# Nanobody mutations at the interface with FlbT

The target was the putative flagellin synthesis repressor FlbT.

Target sequence: MTGLVLKLAPKERVLINGAVIENGDRRSRLAIMTPNAHILRLRDAIHPEEVNTPVRRVCYIAQLVLSGDADSSEARMQLLRGIEQLSQVLTDHDSRAHLTQATAAVLEDQHYQALKSLRALLPREERLLAAGSA

Starting nanobody, numbered sequentially along the chain: EVQLVESGGGVVQPGGSLRLSCAASGFKIIFTNMYWYRQAAGIERELIASITLGGITNYVDSVKGRFTISRDNSENTMYLQMNSLRAEDTGLYYCAASDWESLFDLNRPAYWGQGTLVTVSS

Co-folded model of the target and the binder:
């Protein structure tokens, strides 16, 4: 039996299955025993004003599932189509690995893991968008 | 199939109010940006209000403070509350949505309703 280990910074806020939890004044470690819990670190949450790039949009769709604003069945097709579209643009070896991991996570309803894999694409996207604007 | 159907248009006196609805089918609006456009006679269709998938609104100056765009994701419906209506608000009002399947065209309408007529006359 494997659970997700969540390491929280002092005063860090996290949404777990609809509950907003704030850590105390010291670093803590939580084992989440429920499979596929909806976990969203609020420091990782994409503000609606920031949903302005392809990767950020796909991340935001996963975030909507984790925040309870969309269920997994409503989001599944959008996530899979979004990941497919990203794979046509982000073709380097590392990006393909992250996209493969995100696809597997979506198919298993592991939206926390899906978001984590998708967020790994943000640095590359930022570089590509900066190069396009230069 | 994707459809957008506007309703709520009609004839109203200056200073009056109307609430327009845009019911979507064939997709979930929670995943799209949504728009209201209007077209007066002899004029190009103009964007007047928009709302992003995250709920951020924007308005042209001529309607700001008088019109309110909103969305009800559970009813799959967008609204336009129009207050303090003026004669220049007369026109055909269209709802529009971005392509819900395309990541790269989020900021432009891909689907359109047929329009609902608003007439402001004394």
């Amino acid at each position: 039996m494997t659970g997700l280990v969540l390491k929280l910074a002092p005063k860090e806020r996290v949404l777990i299955n609809g509950a907003v939890i704030e850590n105390g004044d010291r670093r803590s470690r939580l084992a989440i025993m429920t499979p596929n819990a909806h976990i969203l670190r609020l420091r990782d949450a994409i503000h609606p004003e920031e949903v302005n790039t392809p990767v950020r949009r796909v991340c935001y769709i996963a975030q909507l599932v984790l925040s309870g604003d969309a269920d997994s069945s409503e989001a599944r097709m959008q996530l899979l189509r979004g990941i497919e579209q990203l794979s046509q643009v982000l073709t380097d070896h590392d990006s393909r690995a992250h996209l493969t991991q995100a696809t597997a996570a979506v198919l298993e309803d592991q939206h926390y893991q899906a978001l984590k894999s998708l967020r790994a694409l943000l640095p590359r996207e930022e570089r590509l968008l900066a190069a396009g604007s230069a | 199939e994707v459809q957008l159907v506007e309703s709520g248009g009609g004839v109203v006196q200056p200073g009056g109010s109307l609430r327009l609805s845009c019911a979507a089918s064939g997709f979930k609006i929670i995943f799209t940006n949504m728009y209201w456009y209007r077209q007066a006679a002899g004029i190009e269709r103009e964007l007047i209000a928009s709302i992003t998938l995250g709920g951020i609104t924007n308005y042209v100056d001529s309607v700001k403070g008088r019109f309110t765009i909103s969305r009800d994701n559970s009813e799959n419906t967008m609204y336009l509350q129009m207050n303090s209506l003026r004669a220049e608000d007369t026109g055909l009002y269209y709802c529009a949505a971005s392509d819900w399947e395309s990541l790269f065209d989020l900021n432009r309408p891909a689907y359109w309703g047929q329009g609902t007529l608003v007439t402001v006359s004394s």

All structures and binding outcomes described here were computed, and none was measured.

## F31D+W100E

In the nanobody's CDR1, Phe31 lay against target Ile61, Ala70, Glu74, Ala75 and Gln78, and its backbone hydrogen-bonded to target Arg57. Trp100 in CDR3 also touched Gln78. The modelled interface deteriorated sharply, and the starting sequence remained the working design. The mutant could not be placed reliably. Burying carboxylates in place of aromatic rings was probably costly, although the two effects were not separated.

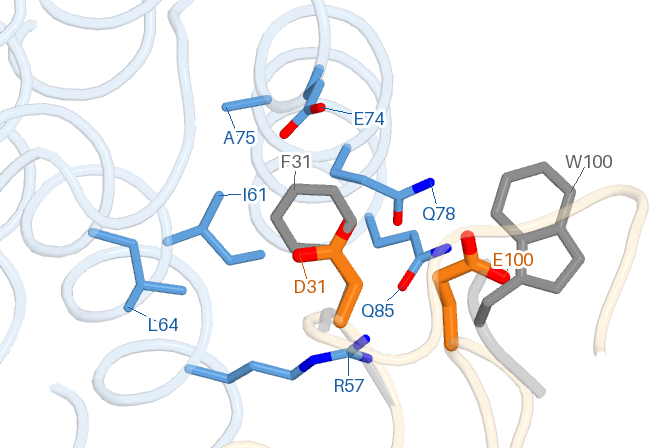
F31D+W100E overlaid on the earlier pose, with old side chains gray, new ones orange, and target residues including Ile61, Glu74 and Gln78 blue. These views use one predicted model apiece and draw its polar contacts as dashes; a bond that most other predictions lack is treated as absent in the text.

## S102T

Ser102 in CDR3 hydrogen-bonded through its backbone to target Arg57. Threonine caused a large predicted loss and was dropped. No dependable pose emerged; the branched side chain may have distorted the loop.

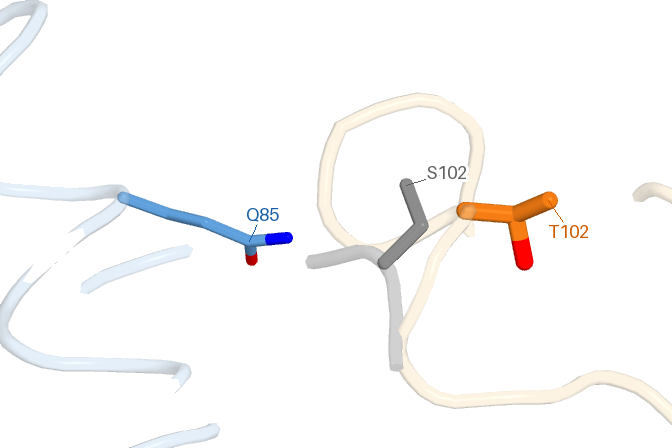
S102T beside target Gln85.

## F31Y+I56M

Nanobody Phe31 occupied the patch around target Ile61, while Ile56 in CDR2 rested on target Pro48 and Glu49. Predicted binding was essentially unchanged, and the pair was not adopted. The pose, however, differed: Tyr31 now met target Pro48 and Glu49, and Met56 met target Asp69, Ala70 and Asp71. The result therefore said little about either residue's fit at its original site.

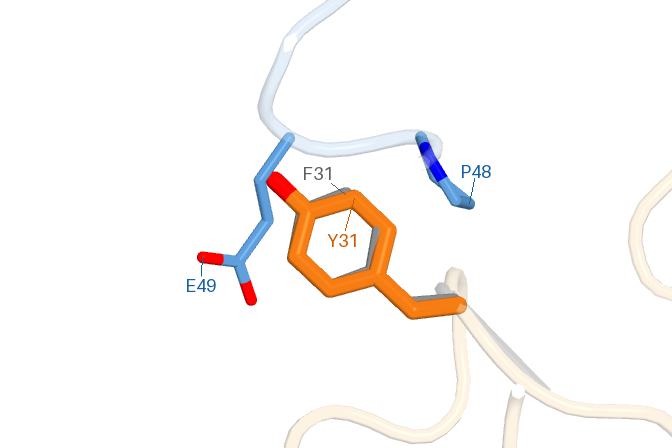
F31Y near target Pro48 and Glu49, with the old binder overlaid on the new pose.

## I30R+G54S

Ile30 in CDR1 contacted target Leu64, and Gly54 in CDR2 grazed target Pro48 and Tyr60. The pair was predicted to impair binding and was set aside. Its placement was uncertain. A charge beside leucine or crowding at the former glycine could have been responsible.

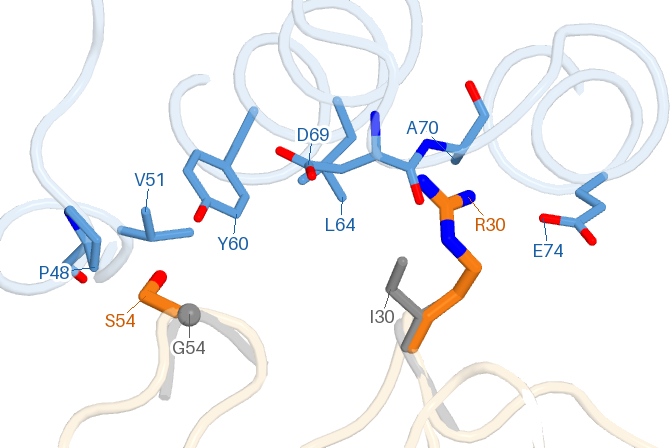
I30R+G54S overlaid on the earlier pose, near target Pro48, Tyr60 and Leu64.

## I56N+D99P

Nanobody Ile56 leaned on target Pro48 and Glu49, while Asp99 in CDR3 only brushed target Arg57. The modelled interface deteriorated, so the working design stood. No convincing pose was found. Asparagine may have weakened a nonpolar contact, or proline may have strained CDR3.

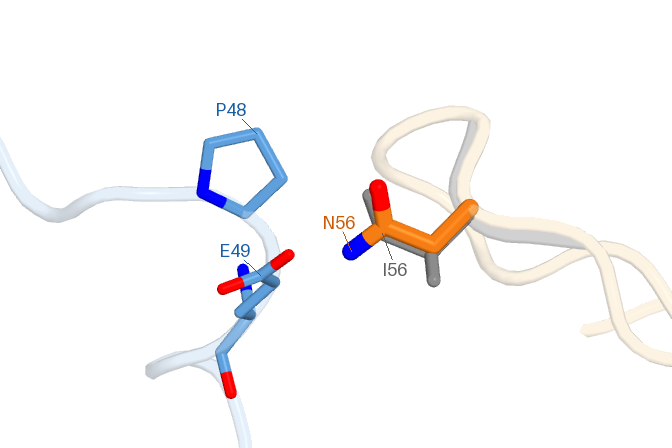
I56N overlaid on the earlier pose, beside target Pro48 and Glu49.

## E101A

Glu101 in CDR3 formed a salt bridge with target Arg81 and a backbone hydrogen bond to target Gln85. Alanine was predicted to impair binding severely and was rejected. The mutant had no well-defined pose, plausibly because the charge pair had helped to anchor the loop.

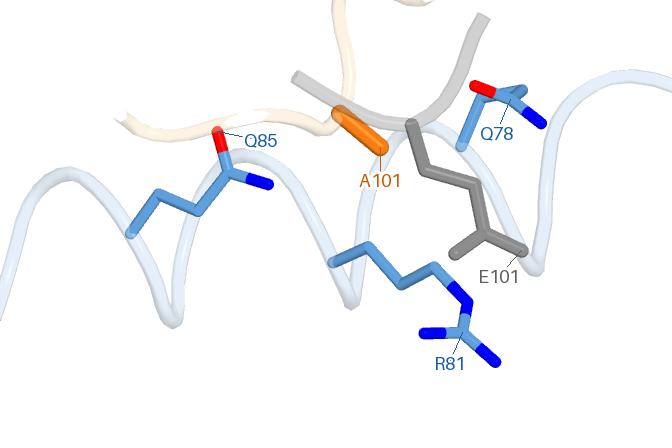
E101A overlaid on the earlier pose, with target Gln78, Arg81 and Gln85.

## L106R+A110G

In CDR3, Leu106 rested against target Arg57, whereas Ala110 made no lasting target contact. The modelled interface improved, and this mutant became the working design.

Arg106 only skimmed target Asn52, and Gly110 remained unengaged. Elsewhere, nanobody Phe31 gained contact with target Leu64, and nanobody Trp100 with target Val58 and Ile61. Nanobody Glu101 lost its hydrogen bond to target Gln85, and nanobody Leu103 left target Arg57 and Val58. CDR3 may have resettled in a way that seated the aromatic rings better, but neither mutation could be credited alone.

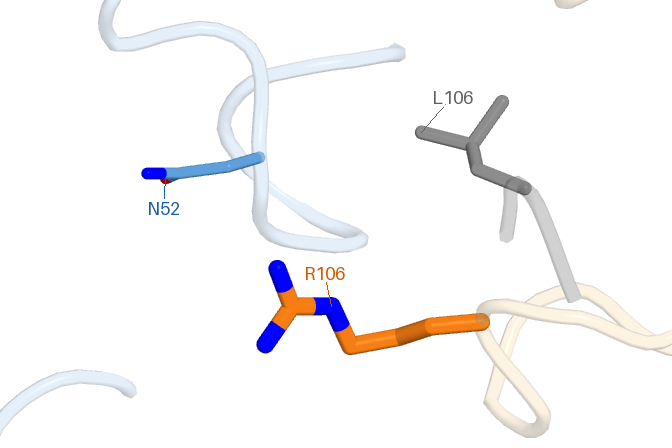
L106R near target Asn52, with the old binder overlaid on the new pose.

## W100N

Nanobody Trp100 lay among target Arg57, Val58, Ile61, Gln78, Arg81 and Gly82, hydrogen-bonding to Gln78. Predicted binding stayed about level, and tryptophan was retained. Asn100 scarcely reached Gln78, but nanobody Ile30 gained contact with target Asp69, Glu101 recovered its bond to target Gln85, and Leu103 returned to target Val58. These adjustments may have offset the missing ring.

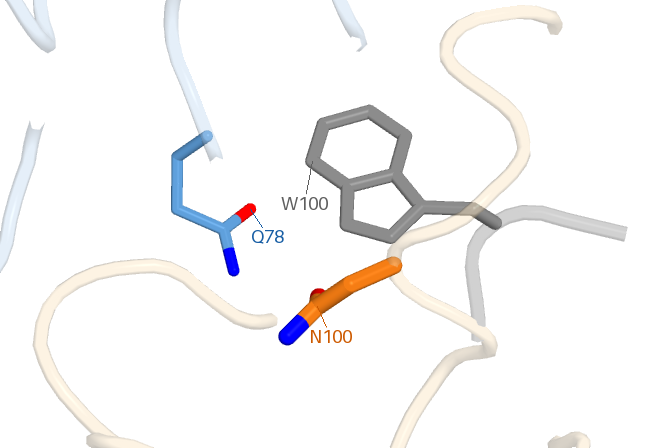
W100N near target Gln78, with the old binder overlaid on the new pose.

## L53F

Leu53 in CDR2 nestled against target Val51, Arg57 and Tyr60. A large predicted loss followed, and leucine stayed. The mutant could not be positioned with confidence, suggesting that the rigid ring fitted this site poorly.

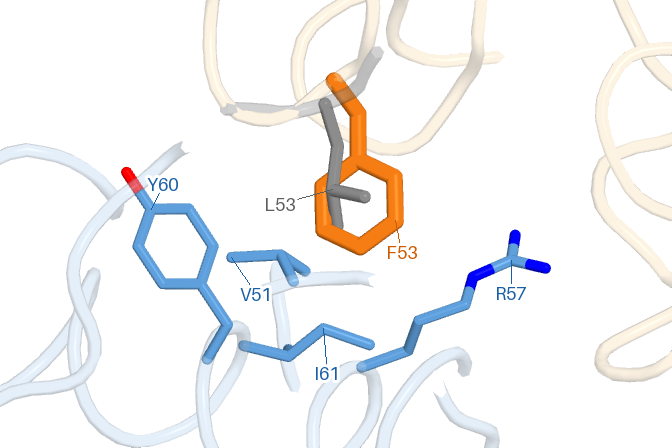
L53F with target Val51, Arg57, Tyr60 and Ile61.

## I56V

Nanobody Ile56 still touched target Pro48 and Glu49. Valine was predicted to improve binding and joined the working design. Val56 kept only the Glu49 contact. The smaller branched side chain may have fitted more easily, though the contacts did not explain the gain.

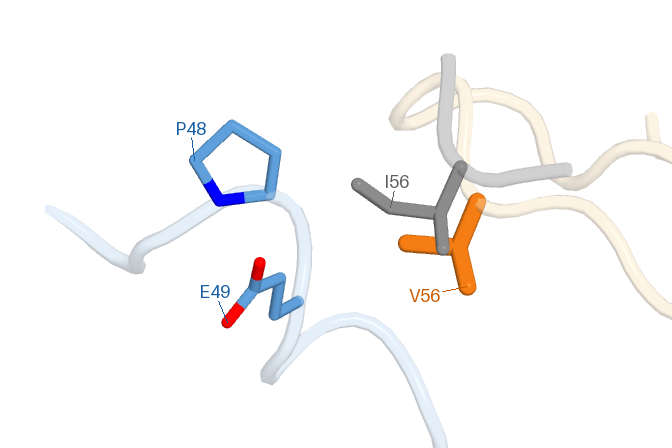
I56V beside target Pro48 and Glu49.

## N33D

Asn33 in CDR1 made only glancing contact with target Arg57. Aspartate gave a predicted gain and was carried forward. Asp33 formed a salt bridge with Arg57, the likely source of the benefit, since it added a complementary charge with little change in size. Nanobody Ile30 also reached target Asp69, and Trp100 hydrogen-bonded to the backbone of target Gln78, while Leu103 lost contact with target Pro54.

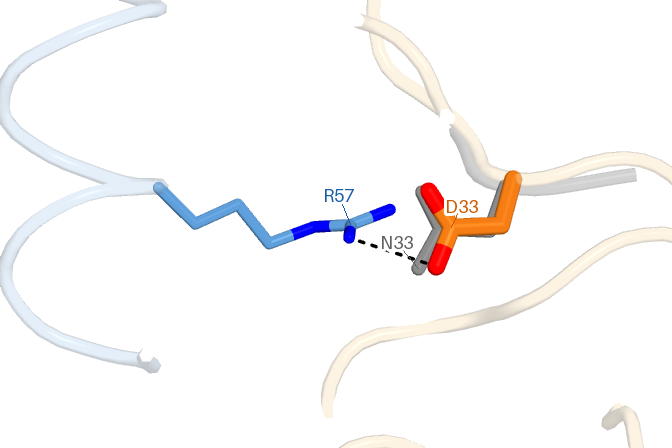
N33D beside target Arg57.

## I30N+F31Y

Nanobody Ile30 touched target Leu64 and Asp69, and neighboring Phe31 covered target Ile61, Leu64, Ala70, Glu74, Ala75 and Gln78. The modelled interface deteriorated greatly, and neither mutation was kept.

Asn30 made no persistent contact. Tyr31 hydrogen-bonded to Glu74 but lost Leu64 and Ala75, and, among other shifts, nanobody Lys28 no longer lay against Glu74. The added polarity probably suited this largely nonpolar patch poorly, although each mutation's share was unresolved.

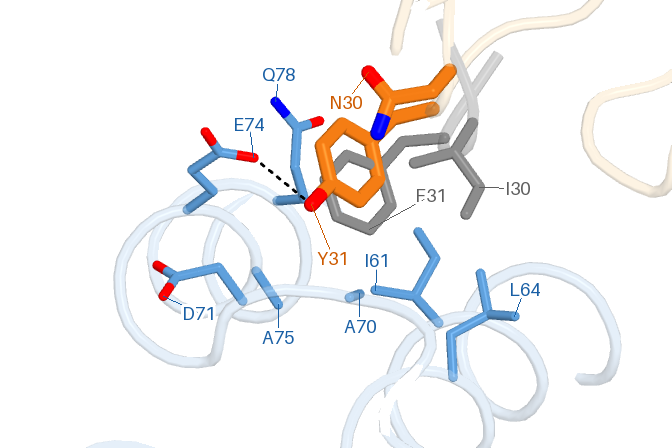
I30N+F31Y with target residues including Ile61, Leu64, Glu74 and Ala75.

## L53I

Nanobody Leu53 remained against target Val51, Arg57 and Tyr60. Its isomer brought no appreciable predicted change and was not adopted. Ile53 preserved those contacts and added target Ile61, suggesting that the site accepted either aliphatic shape.

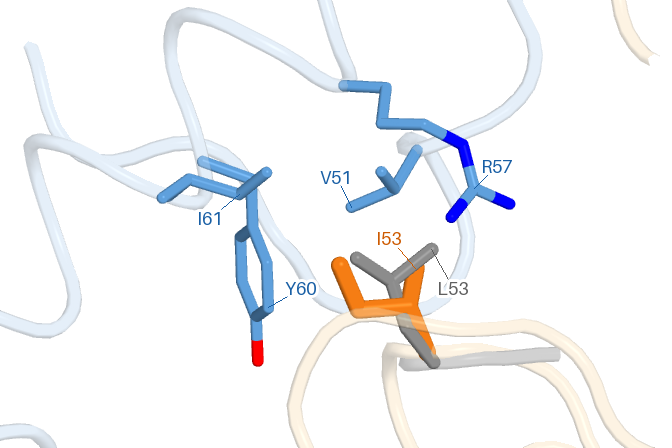
L53I with target Val51, Arg57, Tyr60 and Ile61.

## L53F+R108G

Nanobody Leu53 had the same partners, while Arg108 in CDR3 had no stable target contact. The pair was predicted to impair binding greatly and was discarded. Phe53 kept leucine's contacts and reached target Ile61, but nanobody Ile30 left target Asp69, and nanobody Ser98 lost its hydrogen bond to target Arg57. Given the earlier result for L53F alone, the ring was the likelier cause, perhaps by displacing nearby loops.

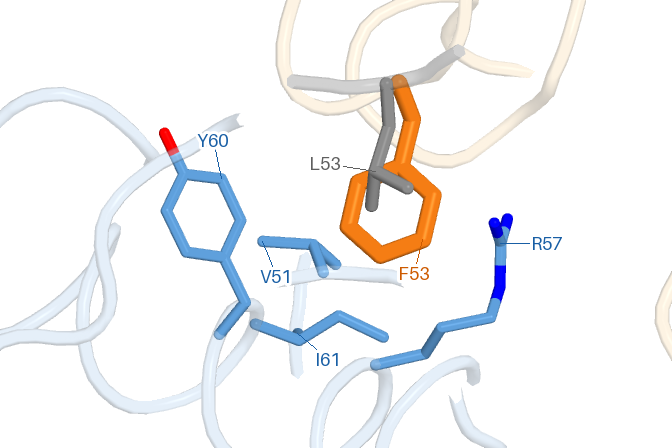
L53F in the double mutant, with target Val51, Arg57, Tyr60 and Ile61.

## D33Q

Nanobody Asp33 was salt-bridged to target Arg57. Glutamine produced a predicted loss, so aspartate remained. Gln33 hydrogen-bonded to Arg57 instead. Nanobody Leu103 regained target Pro54, but Leu53 lost target Val51, and Trp100 lost both its contact with Arg57 and its bond to the backbone of target Gln78. With both neutral amides faring worse than aspartate, charge appeared to matter here.

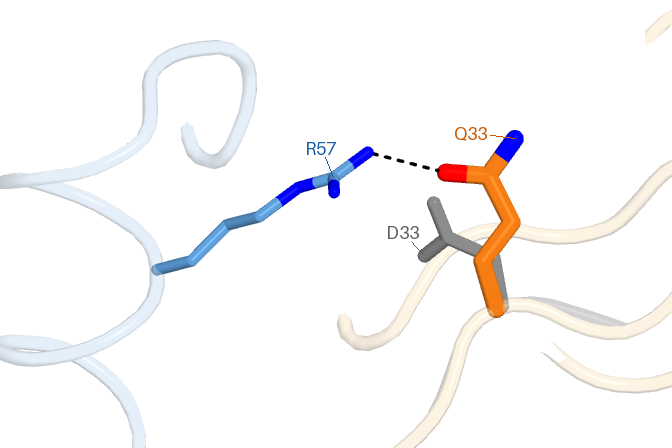
D33Q beside target Arg57.

## Final design: N33D+I56V+L106R+A110G

The best design showed a large predicted gain over the start, and its interface was modelled with confidence.

Final sequence: EVQLVESGGGVVQPGGSLRLSCAASGFKIIFTDMYWYRQAAGIERELIASITLGGVTNYVDSVKGRFTISRDNSENTMYLQMNSLRAEDTGLYYCAASDWESLFDRNRPGYWGQGTLVTVSS

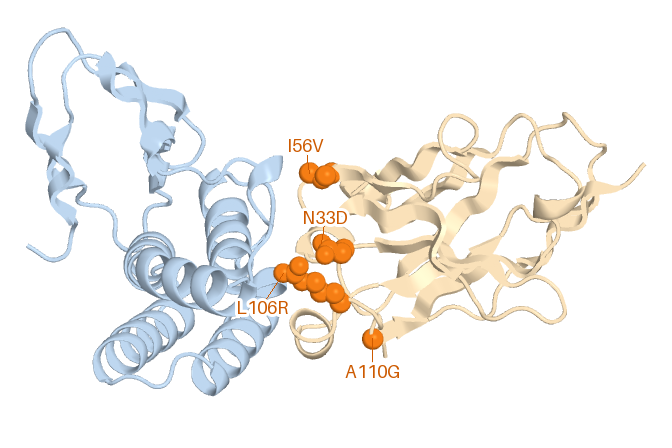
The final complex, with the target pale blue, the nanobody pale orange, and side chains that differ from the start as orange spheres.

The predictions favored acidic partners for the target's arginines: nanobody Asp33 for Arg57 and Glu101 for Arg81. Nanobody Ser98 also hydrogen-bonded to Arg57, and Lys28 paired with target Glu74, though neither nanobody position was varied.

On the nonpolar surfaces, they favored nanobody Ile30 and Phe31 around target Ile61 and Leu64, leucine or isoleucine at position 53 against target Tyr60, and a compact valine at 56 beside target Glu49. In CDR3, Trp100 made broad contacts but proved replaceable by asparagine, the untested Phe104 covered target Pro54, Gln85 and Val89, and Arg106 with Gly110 helped as a pair, probably indirectly.

The predictions argued against phenylalanine at nanobody position 53, threonine at 102, and removing the charge at 33 or 101. They also disfavored charged or small polar residues at 30 and 31, although that evidence came only from double mutants.